The starting design is an antibody Fv modelled against the strands and adjoining loops of a bacterial VOC family protein.

Target: MSAVRYFVDDVQQAIAFYRDVLEFELIAQYGPAMAIVRHGSLTLWLAGPRSSAAQPTAEGEIPSAGGWNRIVVTTDDLKSRLPGIEAAGCVIRVPLRTGPGGSQLVIQDPSGNCIELFEEG

Starting design: VH: EVQLVQSGAEVKKPGSSVKVSCKASGGTAIYHATSWVRQAPGQGLEWMGVIITNLGATDYAQKFQGRVTITADESTSTAYMELSSLRSEDTAVYYCAREELTFDLEAEAYWGQGTLVTVSS VL: NFMLTQPHSVSESPGKTVTISCTRSSGSIGISLVQWYQQRPGSAPTTVIYRNSNRQSGVPDRFSGSIDSSSNSASLTISGLKTEDEADYYCQSSDGRTFYSVFGGGTKLTVL

In silico complex, binder last:
């Protein structure tokens, strides 16, 4: 099994976002340090500031969110989900677009991690 | 399957300290947490604190803050709970409980056999 | 800081079904995961249910766990009661913001 690690500013806030907005399941929680959430076969590790993974490297780099690498969550009827995503206050990084392979929307979680919502055409 | 074996019963005088060990064998996990729980005669279970070795994190119930120290030795797979400034009301069976999260996302928990600590003059 | 409230005792006849409740005093029951433990007289606790509804290995499928957001509670349900089910049962959950954890007061199950 494989997992993706996302750095988050607040683990409890992140759990609420992934569970309530993206319908992930909470699998495990280790207080303010970390949580594990799942959607289908996708496992996501939510690492807070108190986790060992979030500590500065020996060279002083601070692991953080904000890149373009992202999980891809497939969904039905992506257009119908957009009002709920907007009502949740999600930052939309790439607006809804449709192409030969389907429809795509790229949003951010509260900490700035990218999530792609994808509907096959 | 994980097995937890605790150190033997102890008789202590008021004002002294006790250190109980909890050795784990078996199991493979991506994270493990060891909690310490006590049960006074005729009473329910009382959470004392936890150590999460992969995260380097500990936390204690406020009631025991300042008197309890929970540590772990990863090389021997052993956790320890030390309770200082003992009083007669600290007479109880002390349990360790260990939750192991595996790559299959099973988070089963196992209990030690218990350690009776008797505090008397 | 929160409490988990369980009934002090419940009883039911062999073959019947019993439900033991675990009500959270503050914050949503869904803020963290709920575990259930069984303790027979003179024995260490054993895990019955972890992460709200998953049975520990070796636990019969007549044991089940559930969450009810409307009553802010968790439940342990035991169907097909057997005399060996007579034990104390504890729920446990944590404070989603810290590592702090709380046990319910325990429920003595009597099988008559």
């Amino acid at each position: 099994m494989s997992a993706v690690r996302y750095f988050v500013d607040d683990v409890q806030q992140a759990i609420a976002f992934y569970r309530d907005v993206l319908e992930f399941e909470l699998i495990a929680q280790y207080g303010p340090a970390m949580a594990i959430v799942r959607h289908g076969s996708l496992t996501l590790w939510l690492a807070g500031p108190r986790s060992s993974a979030a500590q500065p490297t020996a060279e002083g780099e601070i692991p953080s969110a904000g890149g373009w690498n992202r999980i891809v969550v497939t969904t039905d009827d992506l257009k119908s989900r957009l009002p709920g995503i907007e009502a949740a206050g999600c930052v939309i990084r790439v607006p809804l677009r449709t192409g030969p392979g389907g429809s795509q929307l790229v949003i951010q979680d509260p900490s700035g991690n990218c999530i792609e919502l994808f509907e096959e055409g | 399957e994980v097995q937890l074996v605790q150190s033997g019963a102890e008789v202590k005088k008021p004002g002294s300290s006790v250190k109980v060990s909890c050795k784990a064998s078996g199991g493979t996990a991506i994270y493990h947490a060891t909690s310490w729980v006590r049960q006074a005669p005729g009473q329910g279970l009382e959470w004392m604190g936890v150590i999460i070795t992969n995260l380097g994190a500990t936390d204690y119930a406020q009631k025991f803050q300042g008197r309890v120290t929970i540590t772990a030795d990863e090389s021997t797979s052993t956790a320890y709970m030390e309770l200082s400034s003992l009083r007669s009301e600290d007479t109880a069976v002390y349990y360790c409980a260990r939750e192991e999260l595996t790559f299959d996302l099973e988070a089963e928990a196992y209990w030690g056999q218990g350690t009776l600590v008797t505090v008397s003059s | 800081n929160f409490m988990l409230t369980q009934p002090h005792s419940v009883s039911e006849s062999p073959g019947k079904t019993v439900t033991i409740s675990c009500t959270r005093s503050s914050g949503s029951i869904g803020i963290s995961l709920v575990q259930w433990y069984q303790q027979r007289p003179g024995s260490a606790p054993t895990t019955v249910i972890y992460r709200n509804s998953n049975r520990q290995s070796g636990v019969p499928d007549r044991f089940s766990g559930s969450i009810d957001s409307s009553s802010n509670s968790a439940s342990l349900t035991i169907s097909g009661l057997k005399t060996e089910d007579e034990a104390d049962y504890y729920c446990q959950s944590s404070d989603g913001r810290t590592f702090y954890s709380v046990f319910g007061g325990g429920t003595k199950l009597t099988v008559l």

Every structure and effect on binding described here is computed, not measured. Binder residues are marked HC (heavy chain) or LC (light chain) and numbered sequentially along each chain.

HC Ile30, Tyr31 and Ile52 cover target Tyr30, Met34 and Trp45, while HC Leu101 and Leu105 rest on the strands nearby. The LC meets the target from Leu26 to Pro32, and at helix residues Gln12 and Arg19.

## Design 1: HC 105 and LC 98

This design changes HC leucine 105 to lysine and LC threonine 98 to tyrosine. The leucine, in CDR-H3, lies against target Met1, Ile27, Arg38 and Thr43; the threonine, in CDR-L3, grazes target Gly31 and Pro32. Predicted binding deteriorates sharply, and both replacements are dropped. No reliable pose emerges. A positive charge beside target Arg38 may be unfavorable, but the two effects cannot be separated.

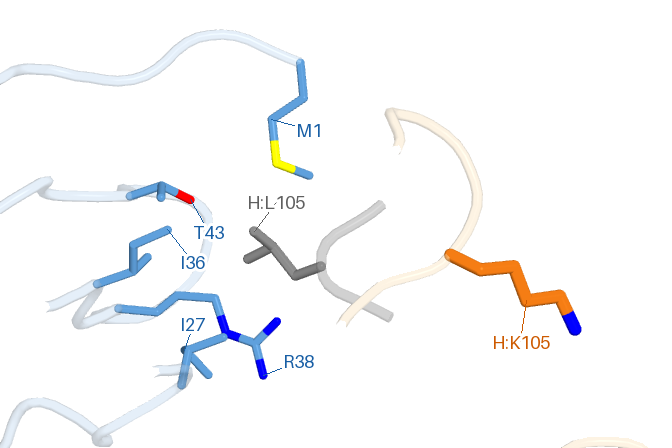
HC leucine 105 (gray) to lysine (orange), overlaid on the earlier pose, with target Met1, Ile27, Arg38 and Thr43 in blue. Here and below, any dashes link polar atoms that lie close in one sampled model; the discussion ignores those that don't recur across predictions.

## Design 2: HC 105

At the same site, the sole replacement is HC leucine 105 to phenylalanine. Introducing it greatly decreases predicted affinity, so leucine stays. The binder cannot be placed with confidence. Hydrophobicity alone seems insufficient here, and a rigid ring may not fit where branched leucine does.

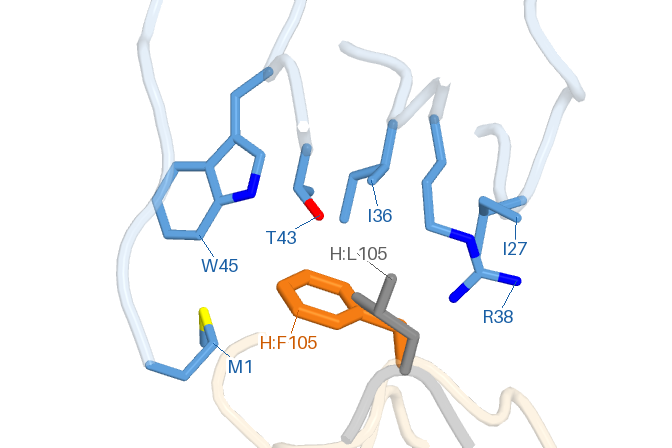
HC leucine 105 to phenylalanine, with target Ile27, Ile36, Arg38 and Thr43.

## Design 3: HC 103

HC phenylalanine 103 to tryptophan enlarges a CDR-H3 residue that only brushes target Met1. Modelled binding remains comparable, and phenylalanine stays. Tryptophan makes the same glancing contact, so its extra surface probably goes unused.

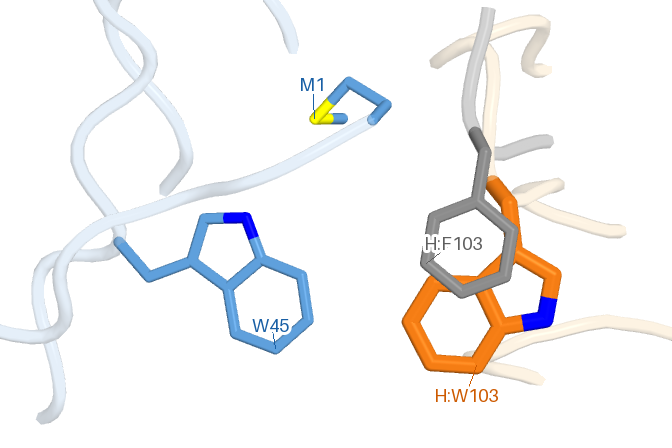
HC phenylalanine 103 to tryptophan, with target Met1 and Trp45.

## Design 4: HC 101

HC leucine 101 to tyrosine alters the CDR-H3 contact with target Ile36. The prediction is much weaker binding, and leucine is retained. There is no dependable pose to inspect, but a long ring with a polar tip may crowd this nonpolar spot.

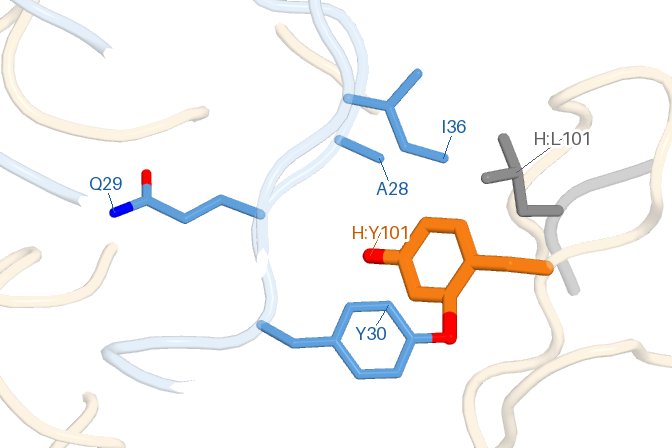
HC leucine 101 to tyrosine, with target Ala28, Tyr30 and Ile36.

## Design 5: LC 33

LC leucine 33 to phenylalanine changes a CDR-L1 residue resting on target Leu26. The replacement increases predicted affinity, making this the best design so far. The ring spans target Leu26, Ile27 and Ala28, and probably helps by covering more of that nonpolar strand. Elsewhere, LC Phe99 gains target Arg50, while HC Leu105 loses target Met1 and LC Arg51 loses its packing against target Ile27.

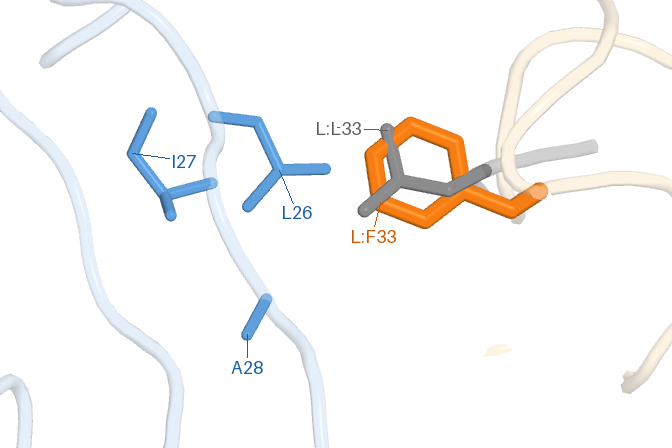
LC leucine 33 to phenylalanine, with target Leu26, Ile27 and Ala28.

## Design 6: LC 99

LC phenylalanine 99 to arginine replaces a CDR-L3 ring lying against target Tyr30, Gly31, Pro32 and Arg50. Computed binding deteriorates severely, so phenylalanine stays. No trustworthy pose results. Arginine likely sacrifices aromatic packing while bringing like charge toward target Arg50.

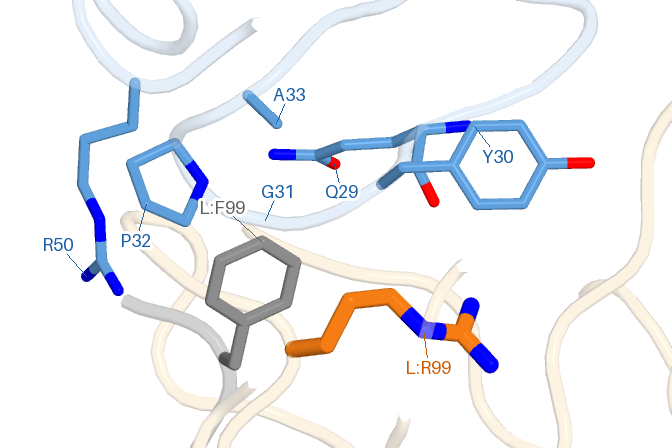
LC phenylalanine 99 to arginine, overlaid on the earlier pose, with target Tyr30, Gly31, Pro32 and Arg50.

## Design 7: LC 31

The replacement is LC isoleucine 31 to arginine, in CDR-L1. Isoleucine leans on target Gln12 and hydrogen-bonds to it through its own backbone. Predicted binding holds steady, and isoleucine is kept. Arginine only skims target Gln12 and Gln29, and LC Arg97 loses its salt bridge to target Asp10. A new hydrogen bond from HC Tyr31 to target Arg5 may compensate.

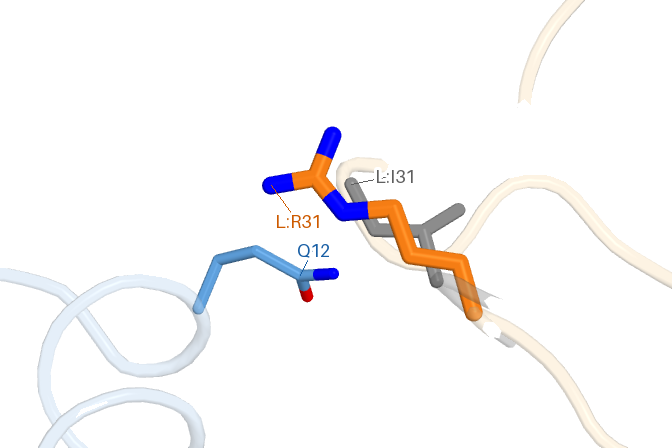
LC isoleucine 31 to arginine, with target Gln12.

## Design 8: HC 59

HC aspartate 59 to proline changes a CDR-H2 residue with no consistent target contact. Introducing proline greatly decreases expected affinity, so aspartate stays. The pose is uncertain, and contacts do not explain the loss. Proline restricts the backbone and removes its amide hydrogen, which may distort the binder itself.

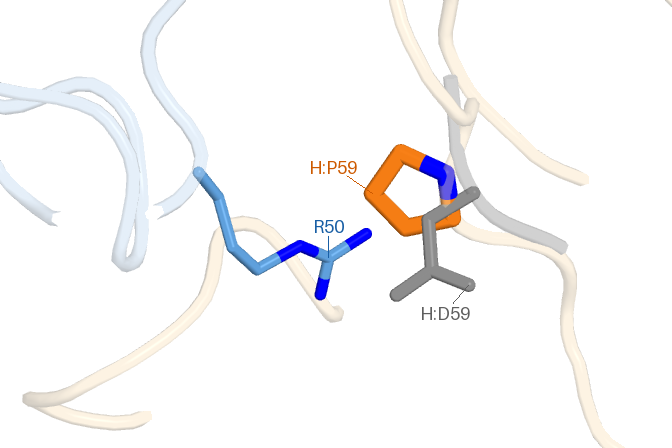
HC aspartate 59 to proline, overlaid on the earlier pose, with target Arg50.

## Design 9: HC 57

HC alanine 57 to valine changes another CDR-H2 residue without a lasting target contact. Modelled binding improves, and valine joins LC Phe33 in the best design so far. It lightly touches target Ala33. It may fill a small gap, though so slight a contact hardly explains the gain.

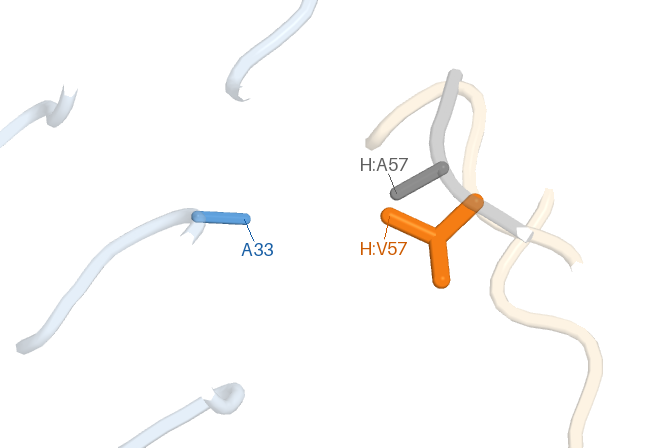
HC alanine 57 to valine, with target Ala33.

## Design 10: HC 31

HC tyrosine 31 to tryptophan enlarges the CDR-H1 ring set against target Tyr30, Met34 and Trp45. Binding is predicted to hold steady, and tyrosine stays. Tryptophan keeps target Met34 and Trp45 but not Tyr30, while HC Ile30 loses target Trp45 and HC Leu101 loses target Ala28. The broader ring may offset these losses.

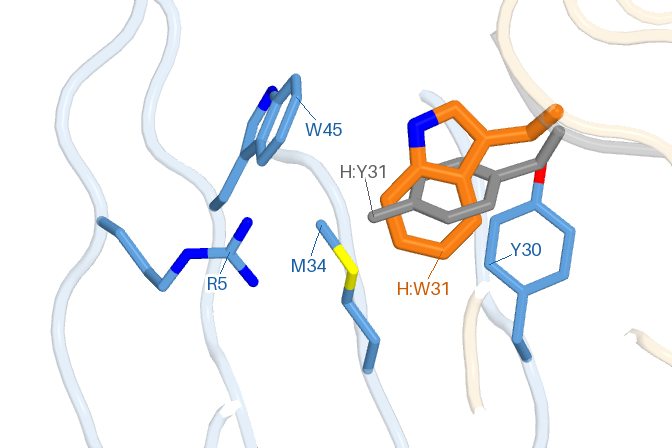
HC tyrosine 31 to tryptophan, with target Tyr30, Met34 and Trp45.

## Design 11: LC 51

LC arginine 51 to phenylalanine replaces a CDR-L2 side chain that hydrogen-bonds to the backbone of target Ile27. This decreases predicted affinity steeply, and arginine is retained. No pose is well supported. Phenylalanine cannot donate that hydrogen bond, a plausible cause.

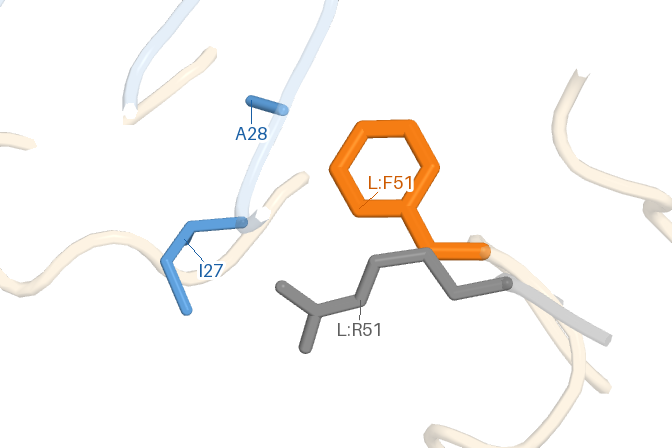
LC arginine 51 to phenylalanine, with target Ile27 and Ala28.

## Design 12: LC 33

LC phenylalanine 33 to asparagine puts a small polar group where the ring now covers target Leu26 and Ile27. Computed binding deteriorates, so phenylalanine stays. Asparagine touches target Leu26 and hydrogen-bonds to its backbone. LC Arg51 trades its hydrogen bond to target Ile27 for packing there and a salt bridge to target Glu25. HC Leu101 gains target Ile36, but HC Leu105 loses target Ile27 and HC Leu55 loses a backbone hydrogen bond to target Ser52. The gains apparently cannot repay the lost bonds and nonpolar cover.

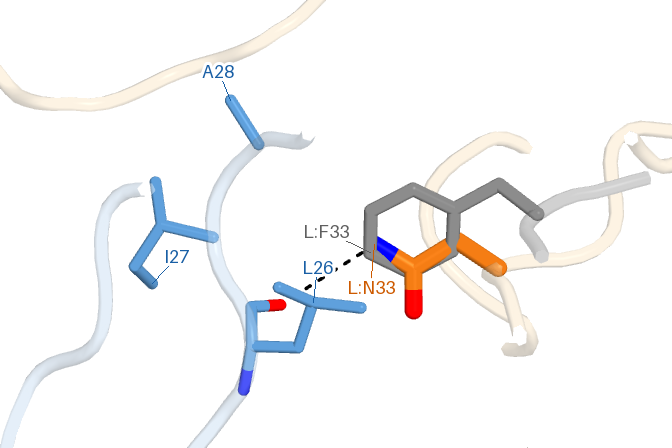
LC phenylalanine 33 to asparagine, with target Leu26, Ile27 and Ala28.

## Design 13: LC 33 and LC 96

This design pairs LC phenylalanine 33 to tryptophan with LC glycine 96 to proline. The phenylalanine covers target Leu26 and Ile27; the glycine backbone, in CDR-L3, hydrogen-bonds to target Gln29. Predicted binding holds steady, and neither is carried forward. Tryptophan adds target Ala28, while proline keeps the hydrogen bond and meets target Gln12, against which LC Ile31 no longer packs. Both seem tolerated, though opposing effects could cancel.

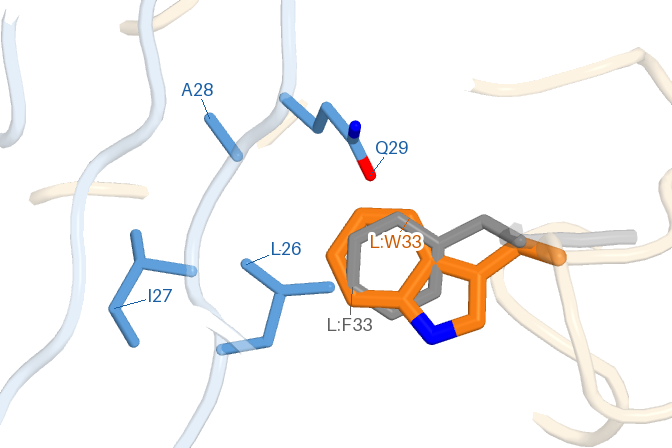
LC phenylalanine 33 to tryptophan, with target Leu26, Ile27, Ala28 and Gln29.

## Design 14: LC 97

LC arginine 97 to isoleucine replaces a CDR-L3 residue that forms a salt bridge with target Asp10 and rests against Gln12. This leaves predicted affinity essentially unchanged, and arginine stays. Isoleucine merely grazes target Pro32, and LC Phe99 loses target Arg50. The salt bridge probably contributes little overall.

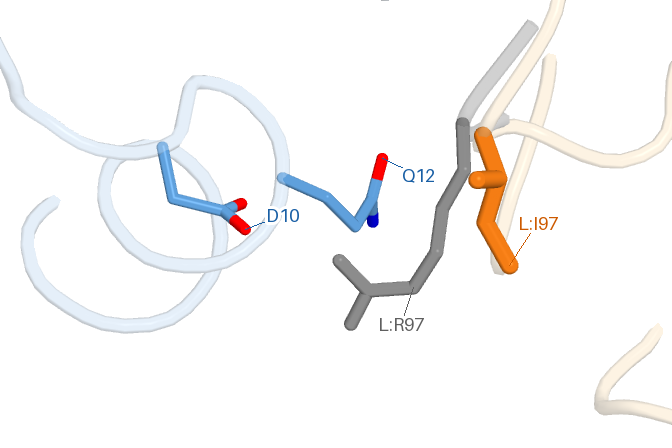
LC arginine 97 to isoleucine, with target Asp10 and Gln12.

## Design 15: HC 31 and HC 107

This design combines HC tyrosine 31 to phenylalanine with HC alanine 107 to leucine. The tyrosine contacts target Tyr30, Met34 and Trp45; the alanine, in CDR-H3, has no stable target contact. Modelled binding improves, and both are kept. Phenylalanine retains those partners and adds target Ile36, leucine reaches target Ala28, and LC Arg51 regains packing against target Ile27. Fuller nonpolar contact likely helps, but neither replacement can be credited alone.

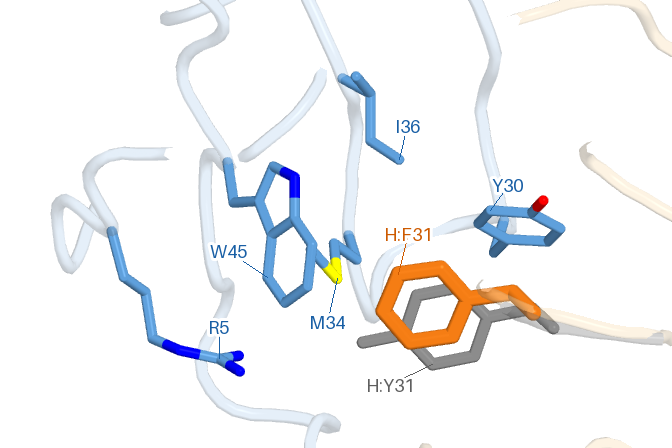
HC tyrosine 31 to phenylalanine, with target Tyr30, Met34, Ile36 and Trp45.

## What the predictions favor

Design 15 is the best overall, carrying HC Phe31, Val57 and Leu107 with LC Phe33. It is predicted to bind far better than the start, with moderate confidence in its interface.

Final design: VH: EVQLVQSGAEVKKPGSSVKVSCKASGGTAIFHATSWVRQAPGQGLEWMGVIITNLGVTDYAQKFQGRVTITADESTSTAYMELSSLRSEDTAVYYCAREELTFDLELEAYWGQGTLVTVSS VL: NFMLTQPHSVSESPGKTVTISCTRSSGSIGISFVQWYQQRPGSAPTTVIYRNSNRQSGVPDRFSGSIDSSSNSASLTISGLKTEDEADYYCQSSDGRTFYSVFGGGTKLTVL

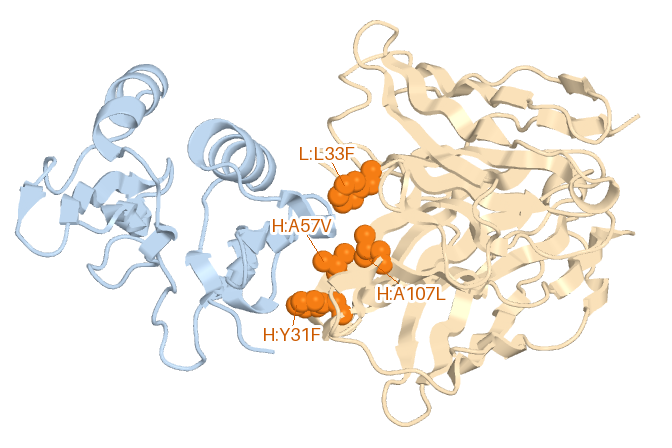
The final complex, with the target pale blue, the binder pale orange and side chains that differ from the start as orange spheres.

The predictions favor nonpolar cover over the target's strands and neighboring loop. Aromatic rings suit LC 33 on target Leu26 and Ile27, HC 31 among target Tyr30, Met34 and Trp45, and LC 99 around target Pro32. Leucine suits HC 101 and 105, beside target Ile36 and Arg38, and LC Arg51 supplies a hydrogen bond to the target Ile27 backbone. Valine is favored at HC 57, as is leucine at HC 107 when paired with HC Phe31. HC 103, LC 31 and LC 97 appear more forgiving.

The predictions argue against aromatic rings at HC 101, HC 105 or LC 51, arginine at LC 99, a small polar residue at LC 33, and proline at HC 59.